# Designing a minibinder for a Bacteroidia polymerase nucleotidyl transferase domain-containing protein

Target sequence: MDKSEILQAIKTTAKQIMPSGTRVILFGSQARGDAREDSDWDILILLNKEKLDNSDHDNYSYPLFELGWNINAQIHPMLYTTKDWLKRKFSILYKNVEQEGIELC

Starting binder: NKKSKETKKKLKKAAKSVFKNIIKIILPDIDDDDKDKIYDAFENILDNLDEEALKILLRILTMIYPELIQ

Predicted structure:
């Protein structure tokens, strides 16, 4: 699959599995446009809830890992609640996502 | 128990993927021989964990990895 097809597969899967109000953001080299052929896909998932529970990884991050295996791409989902993400607003990661992140849904 | 074996296989695969990315960030200049030793050691650790321990490990790795990305 080329990068456009991989990105579309990620968007389609996210739209199918994420609850209403969830933000899914591409960041890292694929968002910046400086990715190599074997670069991973860094996907931030922000759930609109107070706390993560154990099922949230099973429901929202593991399907994206599994997608990556099926299409031969390295997809790395990272799961936060919006509340927990805001606690990191002064981090380099937060700044990078704010500057370069691409909303996928 | 086929569902459990499939779940463990998926968890190990995810943990390996996140671990490799962590190593690329924190040890970018590591030579291939040392990298192979680290990955082989990590694989052996994963093979000795049950499903619950694998879930906990993967959660730890996914908490660490975002803090390392620049």
């Amino acid at each position: 699959m080329d990068k456009s097809e991989i990105l579309q597969a990620i968007k389609t899967t996210a739209k199918q599995i994420m609850p209403s109000g969830t933000r899914v953001i591409l960041f890292g080299s694929q968002a910046r446009g400086d990715a190599r052929e074997d670069s991973d896909w860094d996907i931030l998932i922000l759930l609109n809830k107070e706390k993560l529970d154990n099922s949230d990884h099973d429901n929202y991050s593991y399907p994206l890992f599994e997608l990556g295996w099926n299409i031969n791409a390295q997809i790395h989902p990272m799961l936060y609640t919006t509340k927990d993400w805001l606690k990191r607003k002064f981090s380099i990661l937060y700044k990078n996502v704010e500057q370069e992140g691409i909303e996928l849904c | 128990n086929k569902k459990s074996k499939e779940t463990k296989k998926k968890l190990k695969k995810a943990a390996k993927s996140v671990f490799k990315n962590i190593i690329k960030i924190i040890l970018p200049d590591i030579d291939d021989d040392d990298k192979d030793k680290i990955y082989d050691a990590f694989e052996n650790i994963l093979d000795n964990l049950d499903e619950e321990a694998l879930k906990i490990l993967l959660r730890i790795l996914t908490m660490i990895y975002p803090e390392l990305i620049q």

Every structure here is computed, and every verdict on binding is a prediction drawn from the modelled interface, not a measurement.

## Round 1

Problem. What does S17R, in the binder's first helix, do to the starting design?

Solution. The modelled interface improves, making this the working design. The starting binder has no reliable placement, whereas R17 now forms a salt bridge with target D40, hydrogen-bonds to the D38 backbone and rests against Q74. A long, positive side chain plausibly anchors the helix to this acidic loop.

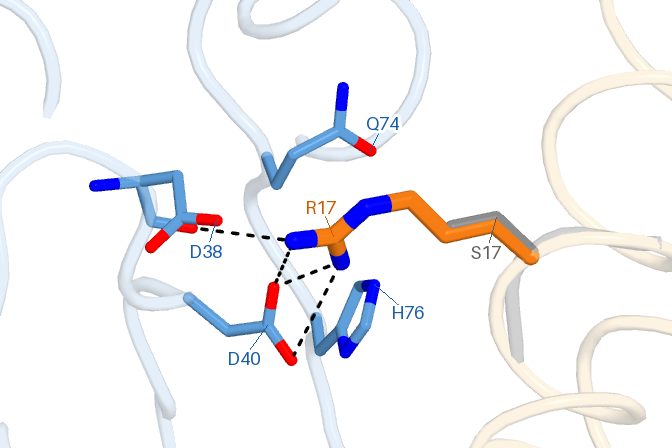
S17R near target D38, D40, Q74 and H76, with the old binder overlaid on the new pose; old side chains are gray, new ones orange and target residues blue. In every panel, a dashed line is a polar contact in that particular model; a bond that most other predictions lack is treated as absent in the text.

## Round 2

Problem. How does the binder fare with K10L + Q70F, in helix 1 and the terminal loop?

Solution. The pair is expected to reduce affinity and is dropped. Before, K10 lies against target W69, while Q70 touches target I92 and L93 and hydrogen-bonds to N96. Afterwards the binder cannot be placed with confidence. Phenylalanine cannot make that hydrogen bond, but either mutation could be responsible.

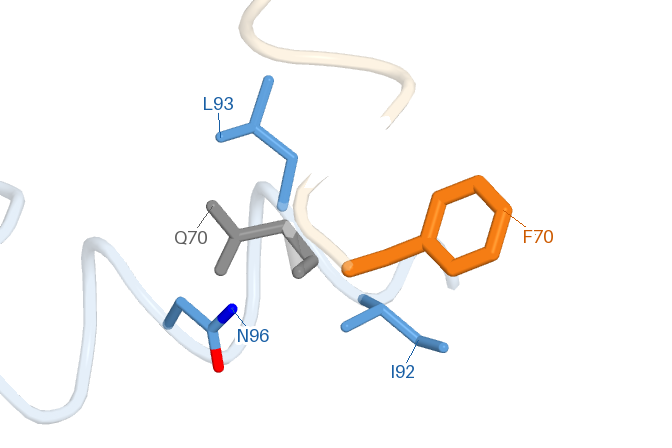
Q70F with target I92, L93 and N96.

## Round 3

Problem. What follows from N21K, further along helix 1?

Solution. Predicted affinity rises, and K21 is kept. Asparagine only grazes target D40, but lysine forms a salt bridge with it. Added reach and positive charge probably reinforce the anchor begun by binder R17.

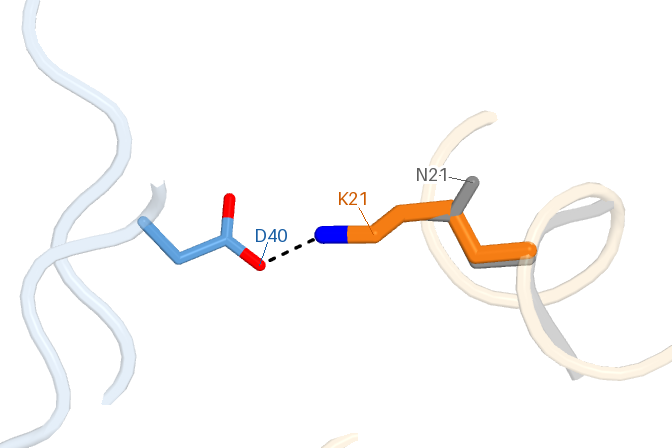
N21K with target D40.

## Round 4

Problem. What happens when K10E reverses a charge on helix 1?

Solution. The modelled interface deteriorates, so K10 stays. Both side chains lie against target W69, leaving the contacts with no clear explanation. A negative charge may be less welcome beside an electron-rich aromatic ring.

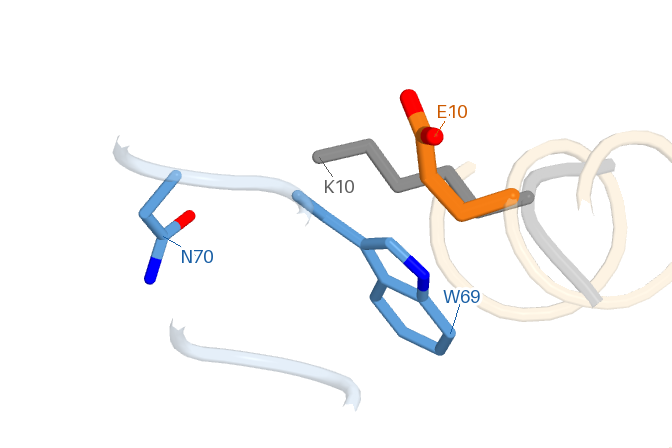
K10E with target W69 and N70.

## Round 5

Problem. What is the effect of L11G + R59M, in helices 1 and 3?

Solution. This variant is expected to reduce affinity sharply and is discarded. Binder L11 packs against target W69, which glycine hardly reaches, while position 59 touches target H57 either way. Lost packing and glycine's poor helix propensity are plausible causes, though removing the arginine may also matter.

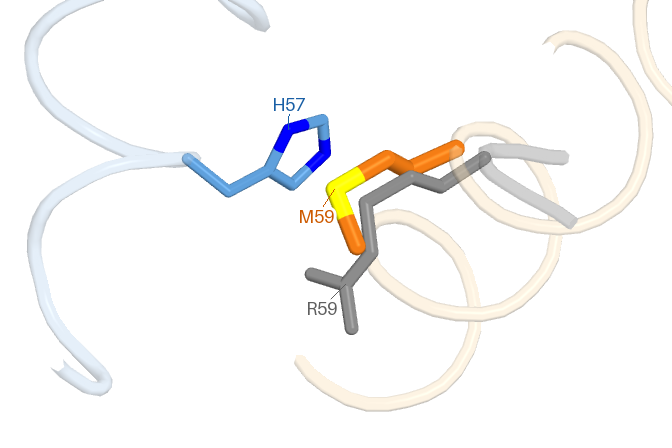
R59M with target H57.

## Round 6

Problem. How does an aromatic ring in helix 3, M63F, affect the design?

Solution. Predicted binding weakens, and M63 remains. Both residues contact target Y80, so the ring finds no new partner. The contacts leave the loss unexplained, although flexible methionine may fit more easily.

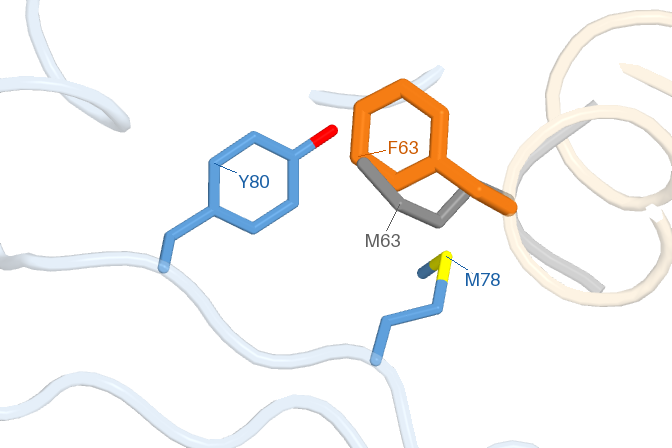
M63F with target M78 and Y80.

## Round 7

Problem. What comes of L11V + A14S, a turn apart on helix 1?

Solution. The modelled interface improves, and both join the working design. V11 keeps leucine's contact with target W69. Where A14 only brushes that tryptophan, S14 hydrogen-bonds to it and packs against target F65.

The binder also shifts: its R17 and V18 meet target H76, and K21 pairs with target D42. Binder T62 leaves H76, and target D58 loses both a salt bridge with binder K55 and the like charge of binder E52 nearby. Smaller bulk at 11 and a hydroxyl at 14 may seat the helix better, but their contributions cannot be separated.

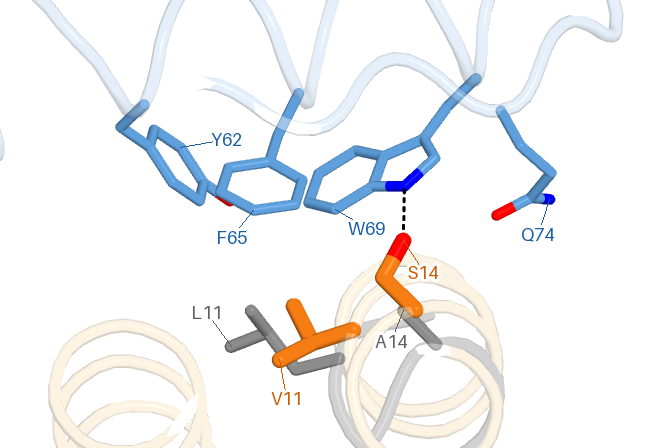
A14S and L11V with target Y62, F65, W69 and Q74.

## Round 8

Problem. K10R + E67D preserves charge in helices 1 and 3. What is the result?

Solution. Predicted affinity falls steeply, and neither is retained. R10 still contacts target W69 and adds a hydrogen bond to N70. The shorter D67 keeps the salt bridge to target R88, but loses glutamate's packing there and its hydrogen bond to target Y80. Binder S14 also leaves target F65, and R17 and V18 leave target H76. These scattered losses seem to outweigh the new bond.

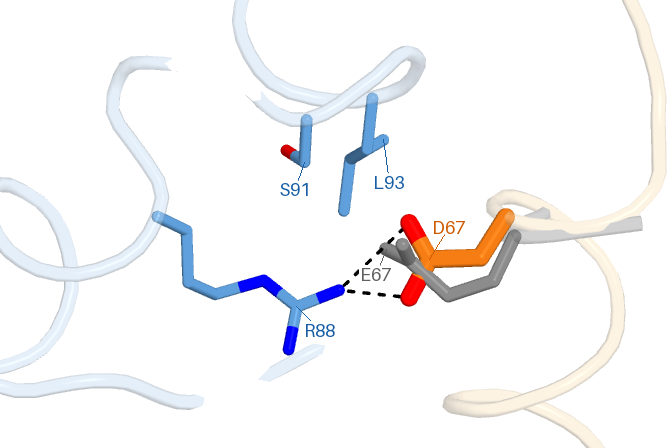
E67D with target R88, S91 and L93, the old binder overlaid on the new pose.

## Round 9

Problem. Where does A15V + Y65L, in helices 1 and 3, leave the design?

Solution. Together they are expected to enhance affinity, and both carry forward. Position 15 has no lasting target contact in either form, and L65 meets target M78 as tyrosine does.

The gain may come from the accompanying shift in pose. Binder K10 now hydrogen-bonds to the target's W69 backbone, K13 meets Q74 and R17 gains a salt bridge to D38. In exchange, binder V18 leaves target H76, R59 leaves H57 and E67 loses its bond to Y80. Neither mutation can be credited alone.

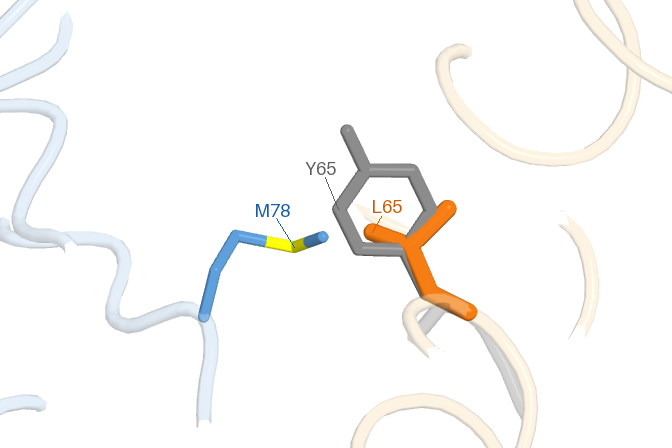
Y65L with target M78, the old binder overlaid on the new pose.

## Round 10

Problem. What does K10P + E67D do, placing proline in helix 1 and shortening an acid in helix 3?

Solution. Predicted affinity is essentially unchanged, so the working design stands. P10 still packs against target W69, trading lysine's bond to the W69 backbone for one between its own backbone and target Q74. D67 gives up the salt bridge and hardly reaches target R88. Apparently neither that bridge nor a positive charge at 10 is indispensable here.

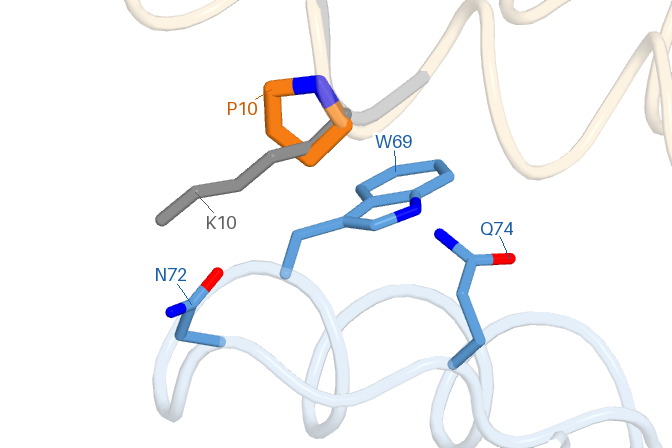
K10P with target W69, N72 and Q74.

## Round 11

Problem. How does the design respond to S14L + L58A, in helices 1 and 3?

Solution. The modelled interface deteriorates badly, and the pair is rejected. In the working design, S14 touches target F65 and hydrogen-bonds to W69 and Q74, while L58 packs against target F65 and W69. The variant has no dependable pose. Leucine may crowd a small polar site while alanine leaves a hydrophobic gap, and either could suffice.

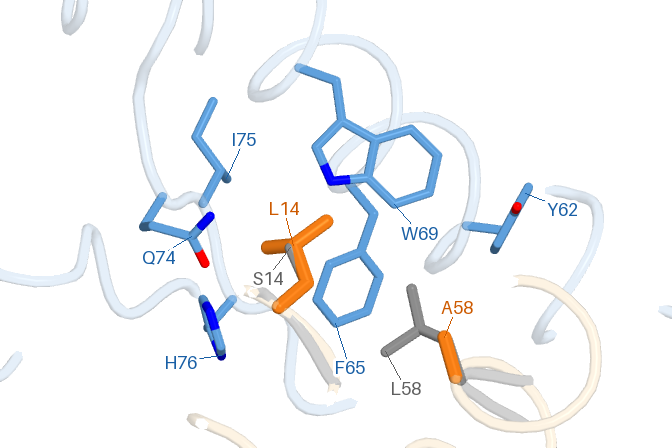
S14L and L58A with target Y62, F65, W69, Q74, I75 and H76, the variant overlaid on the earlier design's pose.

## Round 12

Problem. What changes when R17K exchanges one positive residue for another in helix 1?

Solution. A large drop in affinity is predicted, so arginine stays. R17 forms salt bridges with target D38 and D40, bonds to the D38 backbone and touches Q74 and H76. Lysine retains only the Q74 contact. As the binder shifts, its helix 3 gains packing against target H57, H76 and Y80, but its K10, K13 and S14 lose contacts. Charge alone seems insufficient: arginine's broad guanidinium group can engage several partners at once.

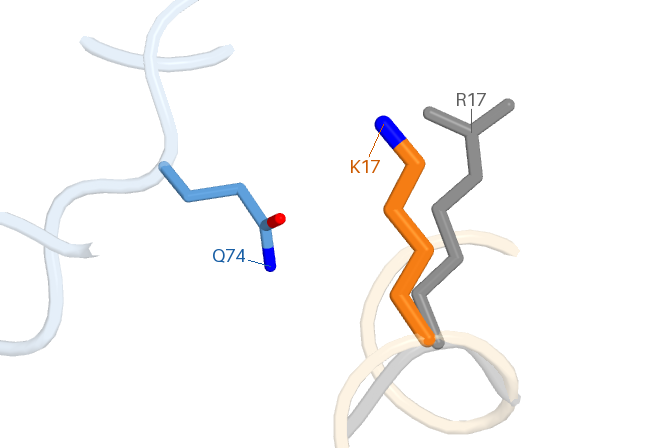
R17K with target Q74, the old binder overlaid on the new pose.

## Round 13

Problem. What is the outcome of P66R + E67D, at the end of helix 3?

Solution. The modelled interface deteriorates markedly, and both are set aside. R66 keeps proline's packing against target M78 and Y80 and its backbone bond to Y80, and also reaches L52. D67 loses the salt bridge to target R88. Binder R59 moves from target Y62 toward N54 and H57, while V18 leaves target F65 and K21 loses its bond to H76. Since E67D is tolerated in round 10, losing proline's rigidity is a reasonable but unproven explanation.

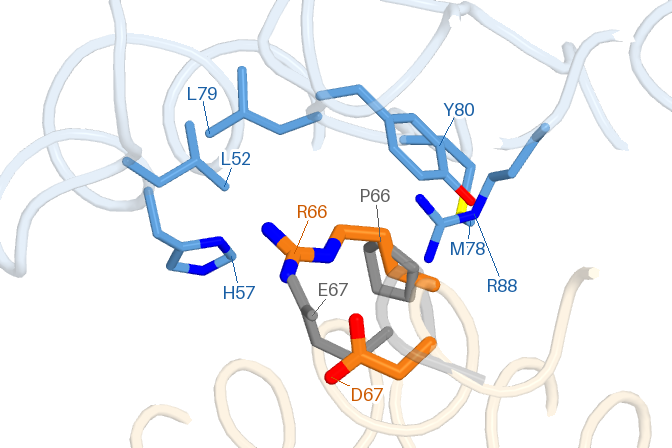
P66R and E67D with target L52, H57, M78, L79, Y80 and R88.

## Round 14

Problem. What does T7M, early in helix 1, do?

Solution. It is expected to enhance affinity and enters the working design. Threonine makes no consistent target contact, whereas methionine reaches target W69. The backbone of binder K10 also gains a hydrogen bond to target Q74. The longer, nonpolar side chain probably covers more of the tryptophan.

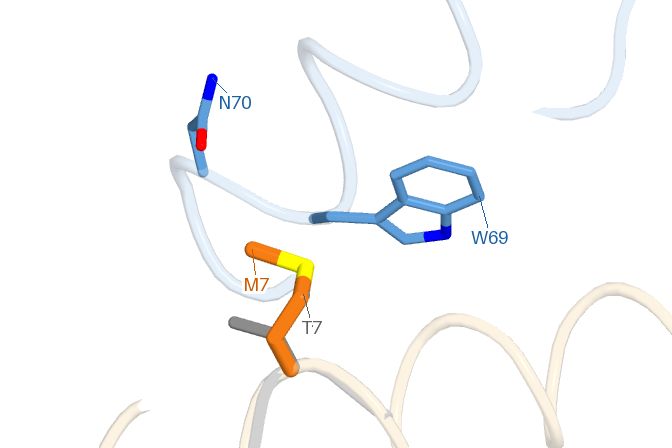
T7M with target W69 and N70.

## Round 15

Problem. How does K13R in helix 1 compare with the working design?

Solution. The modelled interface holds steady, and K13 stays. Both side chains rest against target Q74, and the guanidinium finds no additional partner, which may explain the tie.

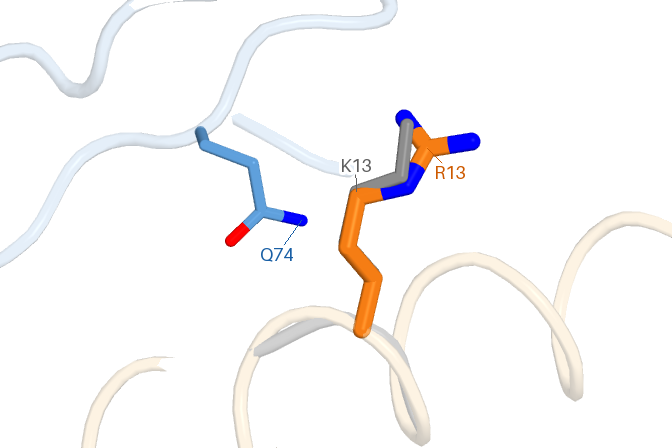
K13R with target Q74.

## Round 16

Problem. What about a shorter, neutral residue there, K13N?

Solution. Predicted affinity is again about level, leaving K13 in place. Asparagine only skims target Q74, which lysine packs against. With round 15, this suggests that neither length nor charge matters much at binder position 13.

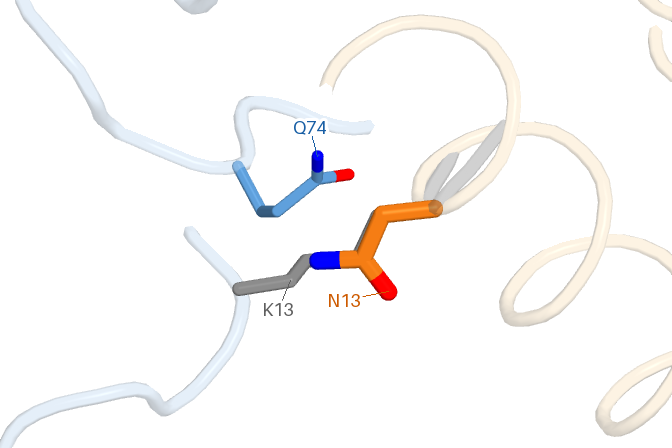
K13N with target Q74.

## Round 17

Problem. What is the effect of L58I in helix 3?

Solution. Little change in affinity is expected, and L58 is retained. Isoleucine preserves the packing against target F65 and W69 and adds Y62. Binder K55 loses its own contact with Y62, while the S14 backbone gains a bond to target Q74. This aromatic patch appears to accept either hydrophobic shape.

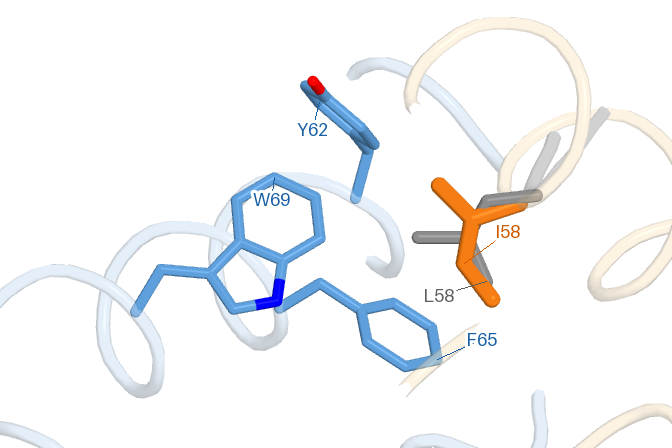
L58I with target Y62, F65 and W69.

## Round 18

Problem. How does L58K + E67D, both in helix 3, turn out?

Solution. The modelled interface deteriorates severely, and the pair is dropped. Binder L58 packs against target F65 and W69 and E67 pairs with target R88, but the variant cannot be reliably positioned. Burying a charge among the aromatic rings is the likelier cause, given round 10, though L58K is never tested alone.

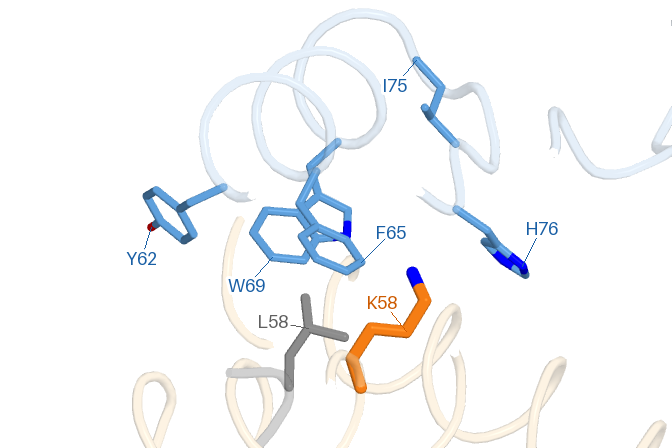
L58K with target Y62, F65, W69, I75 and H76.

## What the target wants from a binder

The best design comes from round 14 and carries T7M + L11V + A14S + A15V + S17R + N21K + Y65L. Its interface is confidently modelled, and its predicted binding is far better than at the start.

Final binder: NKKSKEMKKKVKKSVKRVFKKIIKIILPDIDDDDKDKIYDAFENILDNLDEEALKILLRILTMILPELIQ

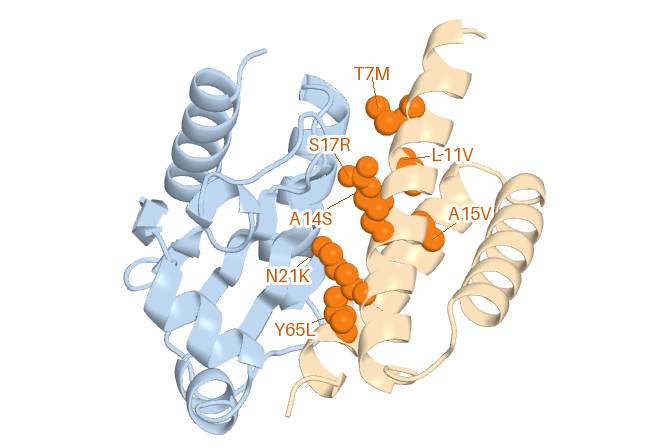
The final complex, with the target pale blue, the binder pale orange and side chains that differ from the start shown as orange spheres.

The predictions favor positive residues facing the target's acidic D38, D40 and D42: arginine specifically at binder position 17, and lysine at 21. They also favor nonpolar cover for target F65 and W69, supplied by binder M7, V11, V18 and leucine or isoleucine at 58. Amid these, a small serine at 14 hydrogen-bonds to target W69 and Q74. Binder L65 and P66 extend the packing to target M78 and Y80, while position 13 is permissive.

The predictions argue against lysine at binder position 17, glutamate at 10 and phenylalanine at 63. Evidence from paired mutations also cautions, less firmly, against glycine at 11, bulk at 14, a small or charged residue at 58, and replacing P66.